# Fitting an antibody to a Sphingomonas DUF4170 protein

A small protein that mixes acidic, basic and oily side chains across its helices, strands and loops poses a problem of matching. A binder must cover the nonpolar groups while giving nearby polar groups partners to replace the water they lose. The target here was such a protein, a DUF4170 domain-containing protein from Sphingomonas, and the binder was an antibody Fv.

Target sequence: MSKLHLVFGGRVTDPQGLDFEDLKAIDFVGVYPDFASAKDAWRSASQKSIDDAEMKYVVVHLHRLLEEQDL

Starting Fv: VH: QVQLVQSGGEVKKPGASVKVSCKASGYSSTRYYVSWVRQAPGQGLEWMGWILFSHGYTNYEQKFQGRVTMTTDTSTGTAYMELRSLTSDDTAVYYCARAFHSINAAGGGSYMDVWGQGTTVTVSS VL: DIQLTQSPDSLAVSLGERATINCKSSQSLVHQYIAEYLLAWYQQKPGQPPKLLIYWGDFRDSGVPDRFSGSGSGTDFTLTISSLQAEDVAVYYCQQALNSPLTFGGGTKVDIK

Backbone model:
């Protein structure tokens, strides 16, 4: 199993949280085979939105969702 | 080109209040936080709180809760910090700073990339 | 609250030599959804406001000279000035951005030897 990482972001309803305003408008950045490439993508997306307090980007460890963990 | 210009220094007596202004120029958006940070003479930096400029949402450090009020005036691009019930321990330089936070999913993390020149508040009898 | 401990409190370095400043956090400065360490470095010269040098632990802010670099992981972070210049005489602060309240290290004064 590859160690898949997902990078996505969007506008949140509260700048102190991760409740996205419109789930249909999520900026899907991509899925990456390792943390280093996901980090680079996350950094690039975050830099482009750095002046907007309501835009949030995250890295999700997709490979961990395929393990026996509570979802 | 982005600048924060603060109001002038003030001398206050114990028990008084002070209201410091911080006017932004060169900005095209109100979607940023303004943090307030103070520095007592010869001391380090102390974060007081932040305000989201566009919505007026605030987060105050616990020691200032109840004594501080942060506000904004979007029509003039100005942020304000009012500190009440002053004591000599409040003598400090007060800075406003633009904070960006697109990097913290938990909503609190911010780095202050543009700082005002500082406002000296002296509290003496 | 996250406490940041800087060392040394002061140091003197000859022009052109390396200066190294350490910052230790009481907690790991990682977030499960954020790809970067949540630590910044500021420079403050006498009579001036602080200036952001580095954020994300190792990312130089725009216009910051290449001689400044950040490194470290988890709880242990370092600011390095590879070749000290006269204009680098200042107090340097680390700051964590993981949790409210935002907190700063106690500062490290850098002087010319």

Every structure and outcome below was computed, and no binding was tested experimentally. HC and LC mark the antibody's heavy and light chains, each numbered sequentially; residues without a prefix belong to the target. Each step was compared with the working design, the best so far, beginning with an Fv that had no reliable predicted placement on the target.

## 1. HC A105F/LC Y33G

HC A105F/LC Y33G scored below the starting design. An aromatic ring was added to CDR-H3 and another removed from CDR-L1, but the binding mode remained uncertain, so no contact could explain the drop.

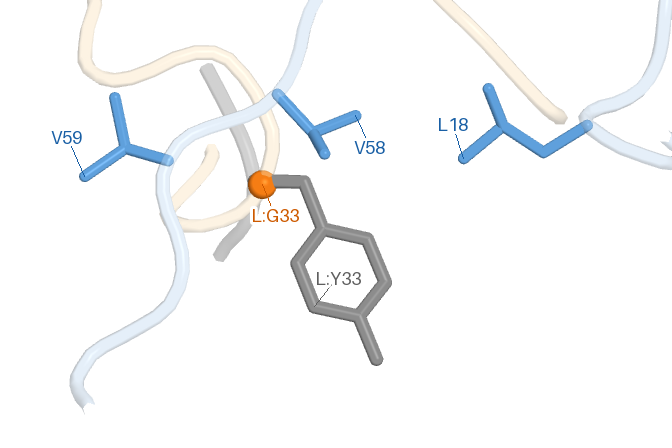
LC Y33G with target L18, V58 and V59; in the close-ups, old side chains are gray, new ones orange and target residues blue. Here and below, any dashes link polar atoms that lie close in one sampled model; a bond that most other predictions lack is treated as absent in the text.

## 2. HC R31N/Y32D/N104L and LC E36N

HC R31N/Y32D/N104L with LC E36N also scored below the start. The edits made CDR-H1 more acidic, added a leucine to CDR-H3 and neutralized a CDR-L1 charge, without defining an interface.

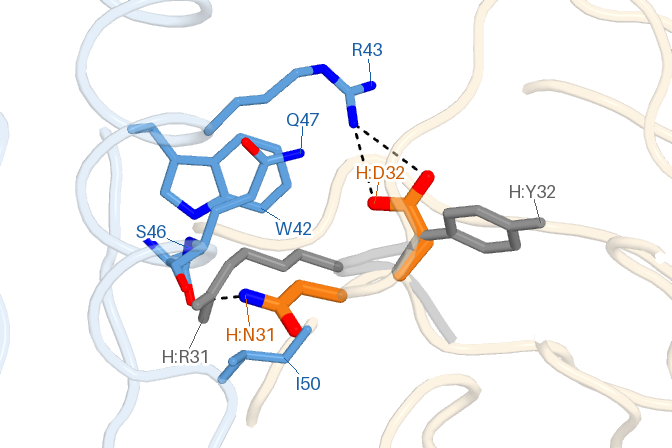
HC R31N/Y32D with target W42, R43 and Q47, the old binder overlaid on the new pose.

## 3. HC Y33R/F100Y/G107A and LC Y55H

Combining HC Y33R/F100Y/G107A with the framework edit LC Y55H gave a score below the working design. The aromatic positions became more polar and CDR-H3 lost a flexible glycine, but the complex stayed unresolved.

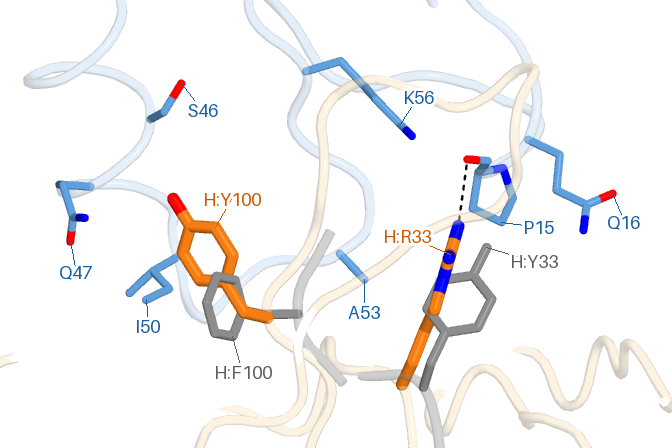
HC Y33R/F100Y with target P15, I50 and A53.

## 4. HC F100L/LC Q32E

HC F100L/LC Q32E scored about level with the start and was not kept. A smaller hydrophobe in CDR-H3 and an added acid in CDR-L1 left the placement in doubt.

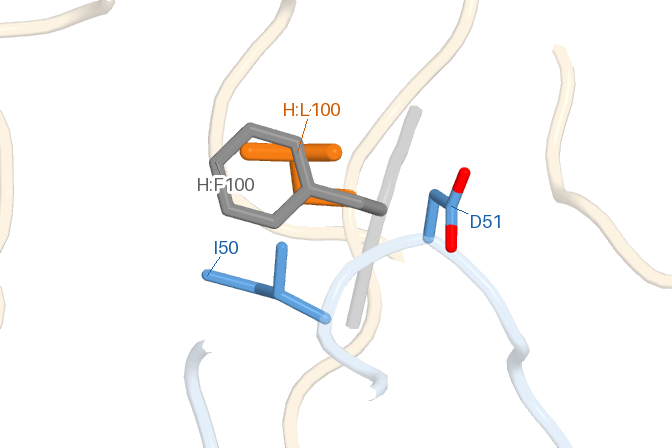
HC F100L with target I50 and D51.

## 5. HC I103S/LC Y33L

The score was essentially unchanged by HC I103S/LC Y33L. Trimming these CDR-H3 and CDR-L1 side chains produced no dependable contacts, and the start was retained.

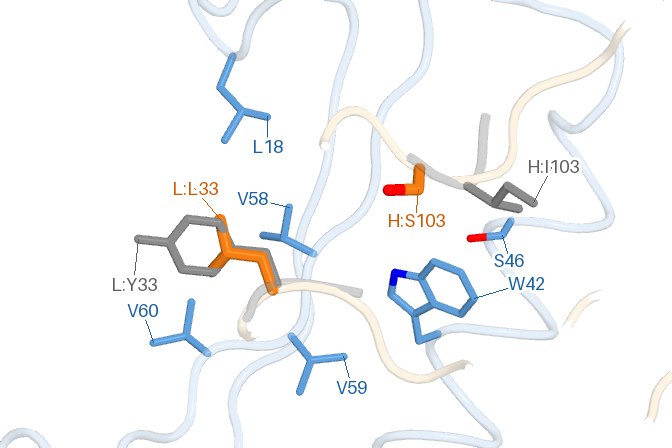
LC Y33L and HC I103S with target L18, W42 and V58.

## 6. LC W56H/D58Y

LC W56H/D58Y came in below the working design. CDR-L2 gave up its large indole and a negative charge, though without a settled pose neither could be blamed.

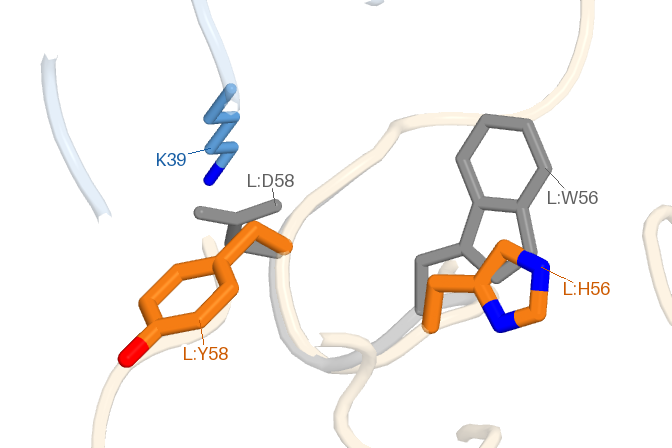
LC W56H/D58Y with target K39, the old binder overlaid on the new pose.

## 7. HC R31L/LC D58F

With HC R31L/LC D58F, the design again scored below the start. Replacing charges with hydrophobes in CDR-H1 and CDR-L2 yielded no recognizable binding mode.

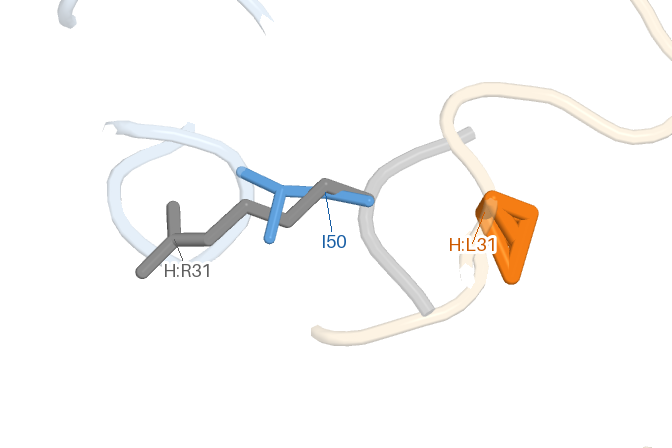
HC R31L with target I50, the old binder overlaid on the new pose.

## 8. HC Y33N/A106F/G107V and LC F59M

HC Y33N/A106F/G107V with LC F59M scored below the start, which remained the working design. CDR-H3 gained bulk while CDR-H1 and CDR-L2 lost rings, and the placement was still too uncertain to interpret.

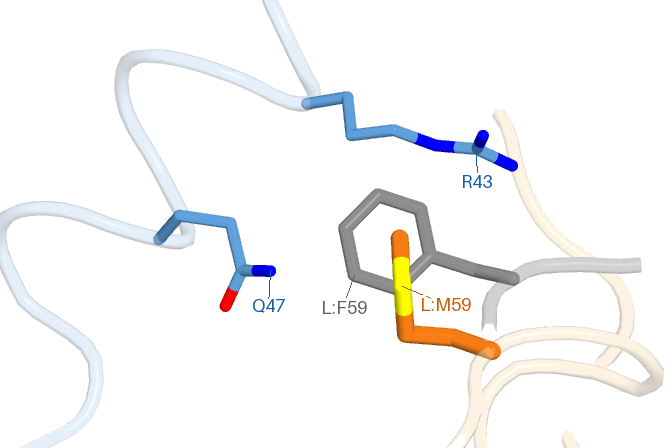
LC F59M with target R43 and Q47.

## 9. HC A105F/LC E36D

HC A105F/LC E36D scored above the start and became the working design. A defined interface now emerged. In CDR-H3, HC F105 lay against L18 and V58, a nonpolar patch suited to a phenyl ring. In CDR-L1, LC D36 formed salt bridges with the helical residues K39 and R43 and rested against W42.

Aspartate holds the same charge as glutamate on a shorter, less flexible arm, which may have suited this basic patch. HC A105F had not helped alongside LC Y33G in step 1, so its value appeared to depend on context; neither edit was tested alone.

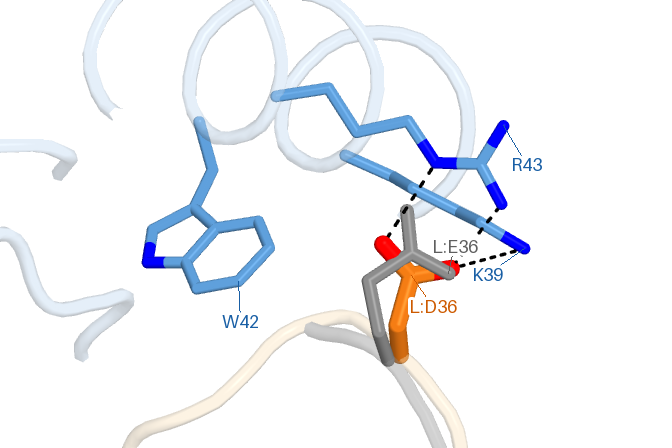
LC E36D with target K39, W42 and R43.

## 10. HC F100L/H101N

The CDR-H3 pair HC F100L/H101N scored above the working design and was carried forward. Leucine preserved the phenylalanine's packing on I50. Like the histidine before it, HC N101 made a backbone-to-backbone hydrogen bond with I50 and touched A53, but it bonded to the backbone of D52 instead of A53 and no longer packed on I50 or K56.

LC Y55 and LC W56 also closed onto I50. The smaller residues may have let both chains gather around this exposed hydrophobe.

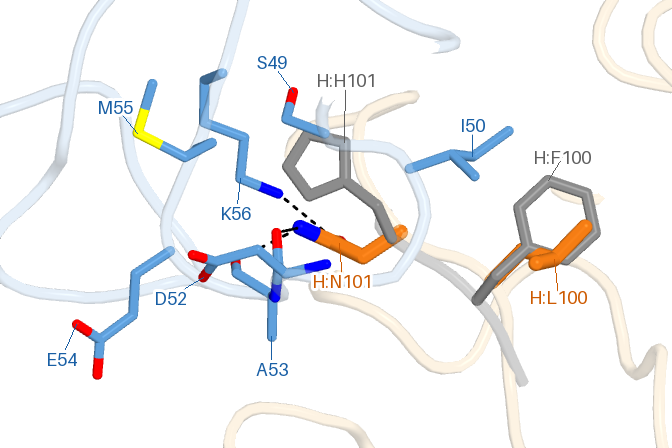
HC H101N/F100L with target I50, D52, A53 and K56.

## 11. HC S54H/Y57I/I103G/N104S

HC S54H/Y57I/I103G/N104S was adopted after scoring above the working design. In CDR-H2, where serine had made no lasting contact, HC H54 reached E54, packing against it and forming a hydrogen bond. HC position 57 had no stable contact before or after.

In CDR-H3, HC G103 gained a backbone hydrogen bond to K56, HC S104 retained the one asparagine had made, and HC F105 added packing on K56. Smaller side chains plausibly helped the main chain approach, although the edits' contributions could not be separated.

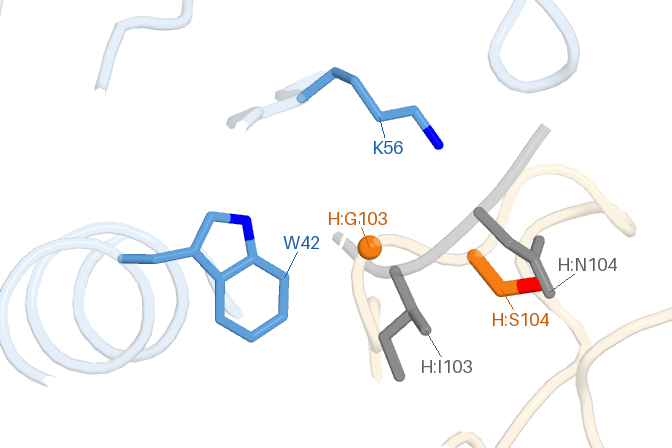
HC N104S/I103G with target W42 and K56.

## 12. HC Y33I/H55K

HC Y33I/H55K lifted the score above the working design and was kept. In CDR-H1, isoleucine covered P15 and A53 as tyrosine had. In CDR-H2, histidine's hydrogen bond to E54 gave way to lysine's salt bridges with E21 and E54 and a hydrogen bond to the T13 backbone. A long, cationic side chain is a natural match for clustered acids and probably contributed.

Nearby, HC R31 gained packing on R11, HC L52 met E54, and HC N59 hydrogen-bonded to Q16. The bond from HC G103 to K56 disappeared.

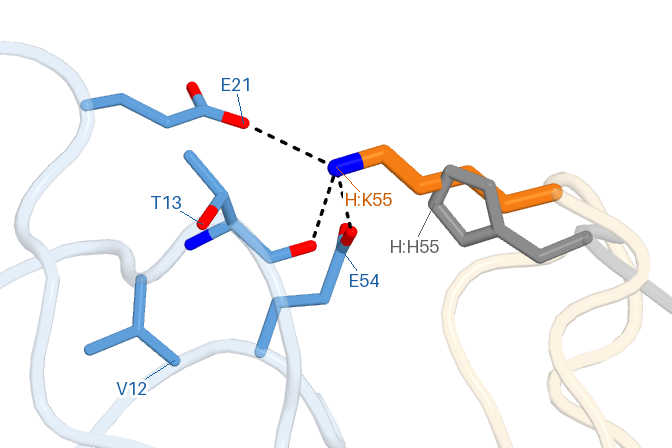
HC H55K with target T13, E21 and E54.

## 13. HC Y32I/LC D36G

HC Y32I/LC D36G scored below the working design and was discarded. HC position 32 only grazed D51 and A53 with either side chain. Glycine at LC position 36, however, lost the salt bridges to K39 and R43 and the packing on W42 and R43, while LC Y33 slipped off V60. Leaving the basic patch unpartnered was the likelier cause.

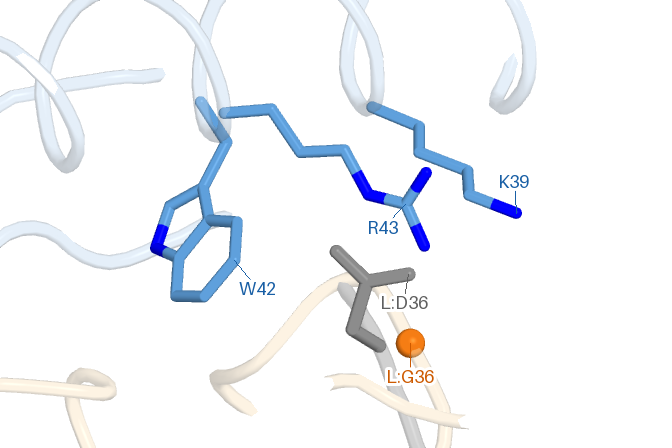
LC D36G with target K39, W42 and R43.

## 14. HC F53V/A106L and LC Y33G/I34V

Scoring above the working design, HC F53V/A106L with LC Y33G/I34V took its place. LC G33 surrendered tyrosine's packing on L18, V58 and V60 but kept the backbone pairing with strand residue V59, and LC V34 stayed on W42. HC position 53 remained out of steady contact, and HC L106, unlike alanine, just brushed Q16.

HC N101 gained a hydrogen bond and packing with K56, while HC F105 traded contact with Q16 for a backbone hydrogen bond to G17. These adjustments may have outweighed the lost ring. LC Y33G had been part of a setback in step 1, again suggesting that context mattered.

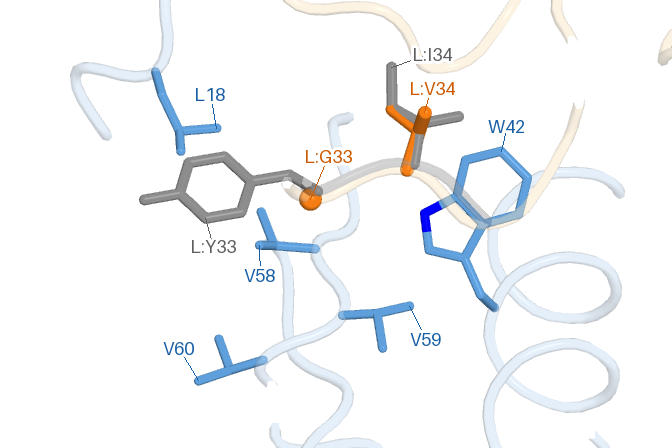
LC Y33G/I34V with target L18, W42, V58 and V59.

## 15. HC W50P/L100F

HC W50P/L100F scored far below the working design. The CDR-H2 tryptophan had packed on Q16, whereas proline made no stable contact. HC F100 still covered I50, but HC N101 lost K56 and HC I57 lost its packing on D14. New contacts from HC N59 to Q16 and from HC F105 to K56 and V58 did not compensate.

Phenylalanine had been tolerated at HC position 100 in step 9, making proline the stronger suspect. It removed both a broad ring and a backbone hydrogen-bond donor.

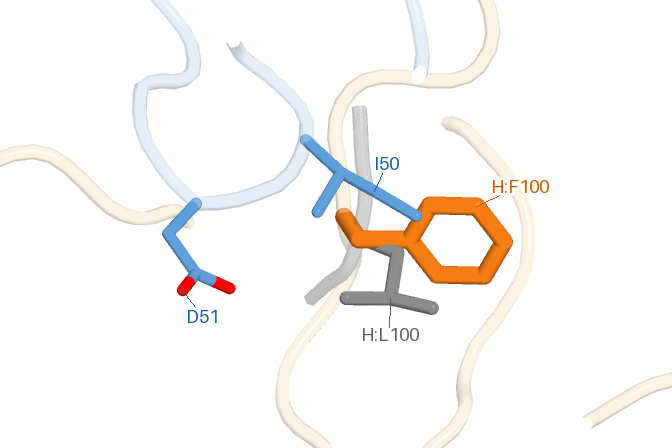
HC L100F with target I50 and D51.

## 16. HC R31H/W50R/F105L and LC F59L

HC R31H/W50R/F105L with LC F59L scored below the working design. HC H31 replaced a like-charge approach to R11 with a hydrogen bond, but reduced the E54 salt bridge to a hydrogen bond too. HC R50 bonded to Q16 instead of packing on it. HC L105 shifted from G17 and L18 to K56 and V58, and LC L59 scarcely reached R43 and Q47, which phenylalanine had covered.

HC N101 also lost K56, and LC A35 left F35. The loss of aromatic surface may have outweighed the new polar contacts.

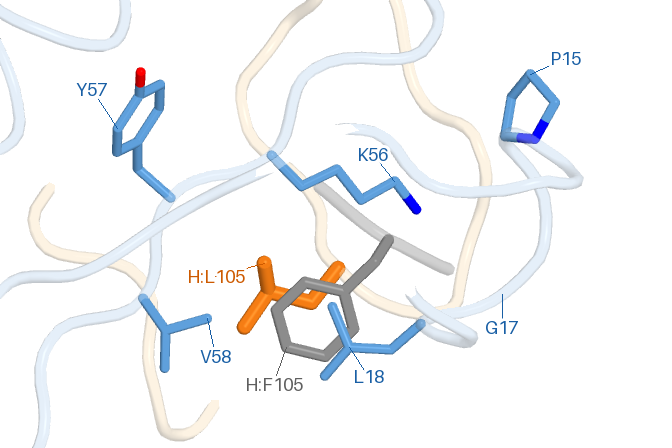
HC F105L with target G17, L18, K56 and V58.

## What the target wants

The best design came from step 14 and combined the edits of steps 9, 10, 11, 12 and 14. It scored far above the start, with a confidently predicted interface.

Final Fv: VH: QVQLVQSGGEVKKPGASVKVSCKASGYSSTRYIVSWVRQAPGQGLEWMGWILVHKGITNYEQKFQGRVTMTTDTSTGTAYMELRSLTSDDTAVYYCARALNSGSFLGGGSYMDVWGQGTTVTVSS VL: DIQLTQSPDSLAVSLGERATINCKSSQSLVHQGVADYLLAWYQQKPGQPPKLLIYWGDFRDSGVPDRFSGSGSGTDFTLTISSLQAEDVAVYYCQQALNSPLTFGGGTKVDIK

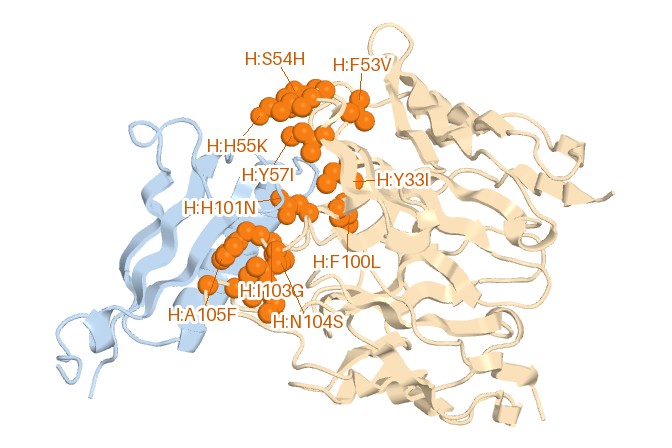
The final complex, with the target pale blue, the binder pale orange and side chains that differ from the start as orange spheres.

The predictions favored complementary charge at both ends of the site. LC D36 and LC D58 supplied short acids for the K39/R43 patch, while HC K55 met E21 and E54, HC R31 met E54, and HC R98 met D51.

Between these, they favored hydrophobic cover: HC L100, LC Y55 and LC W56 around I50, HC I33 over P15 and A53, and small LC V34 and LC A35 against W42. Broad rings suited HC W50 on Q16, HC F105 on G17 and L18, and LC F59 on R43 and Q47. Compact residues suited the hydrogen-bonding positions, with HC N101 along the I50–K56 stretch, HC S104 at K56 and LC G33 at V59.

The predictions argued against removing the acid at LC position 36, placing proline at HC position 50, or replacing several contacting rings at once. Because edits always came in groups, each preference remained an inference.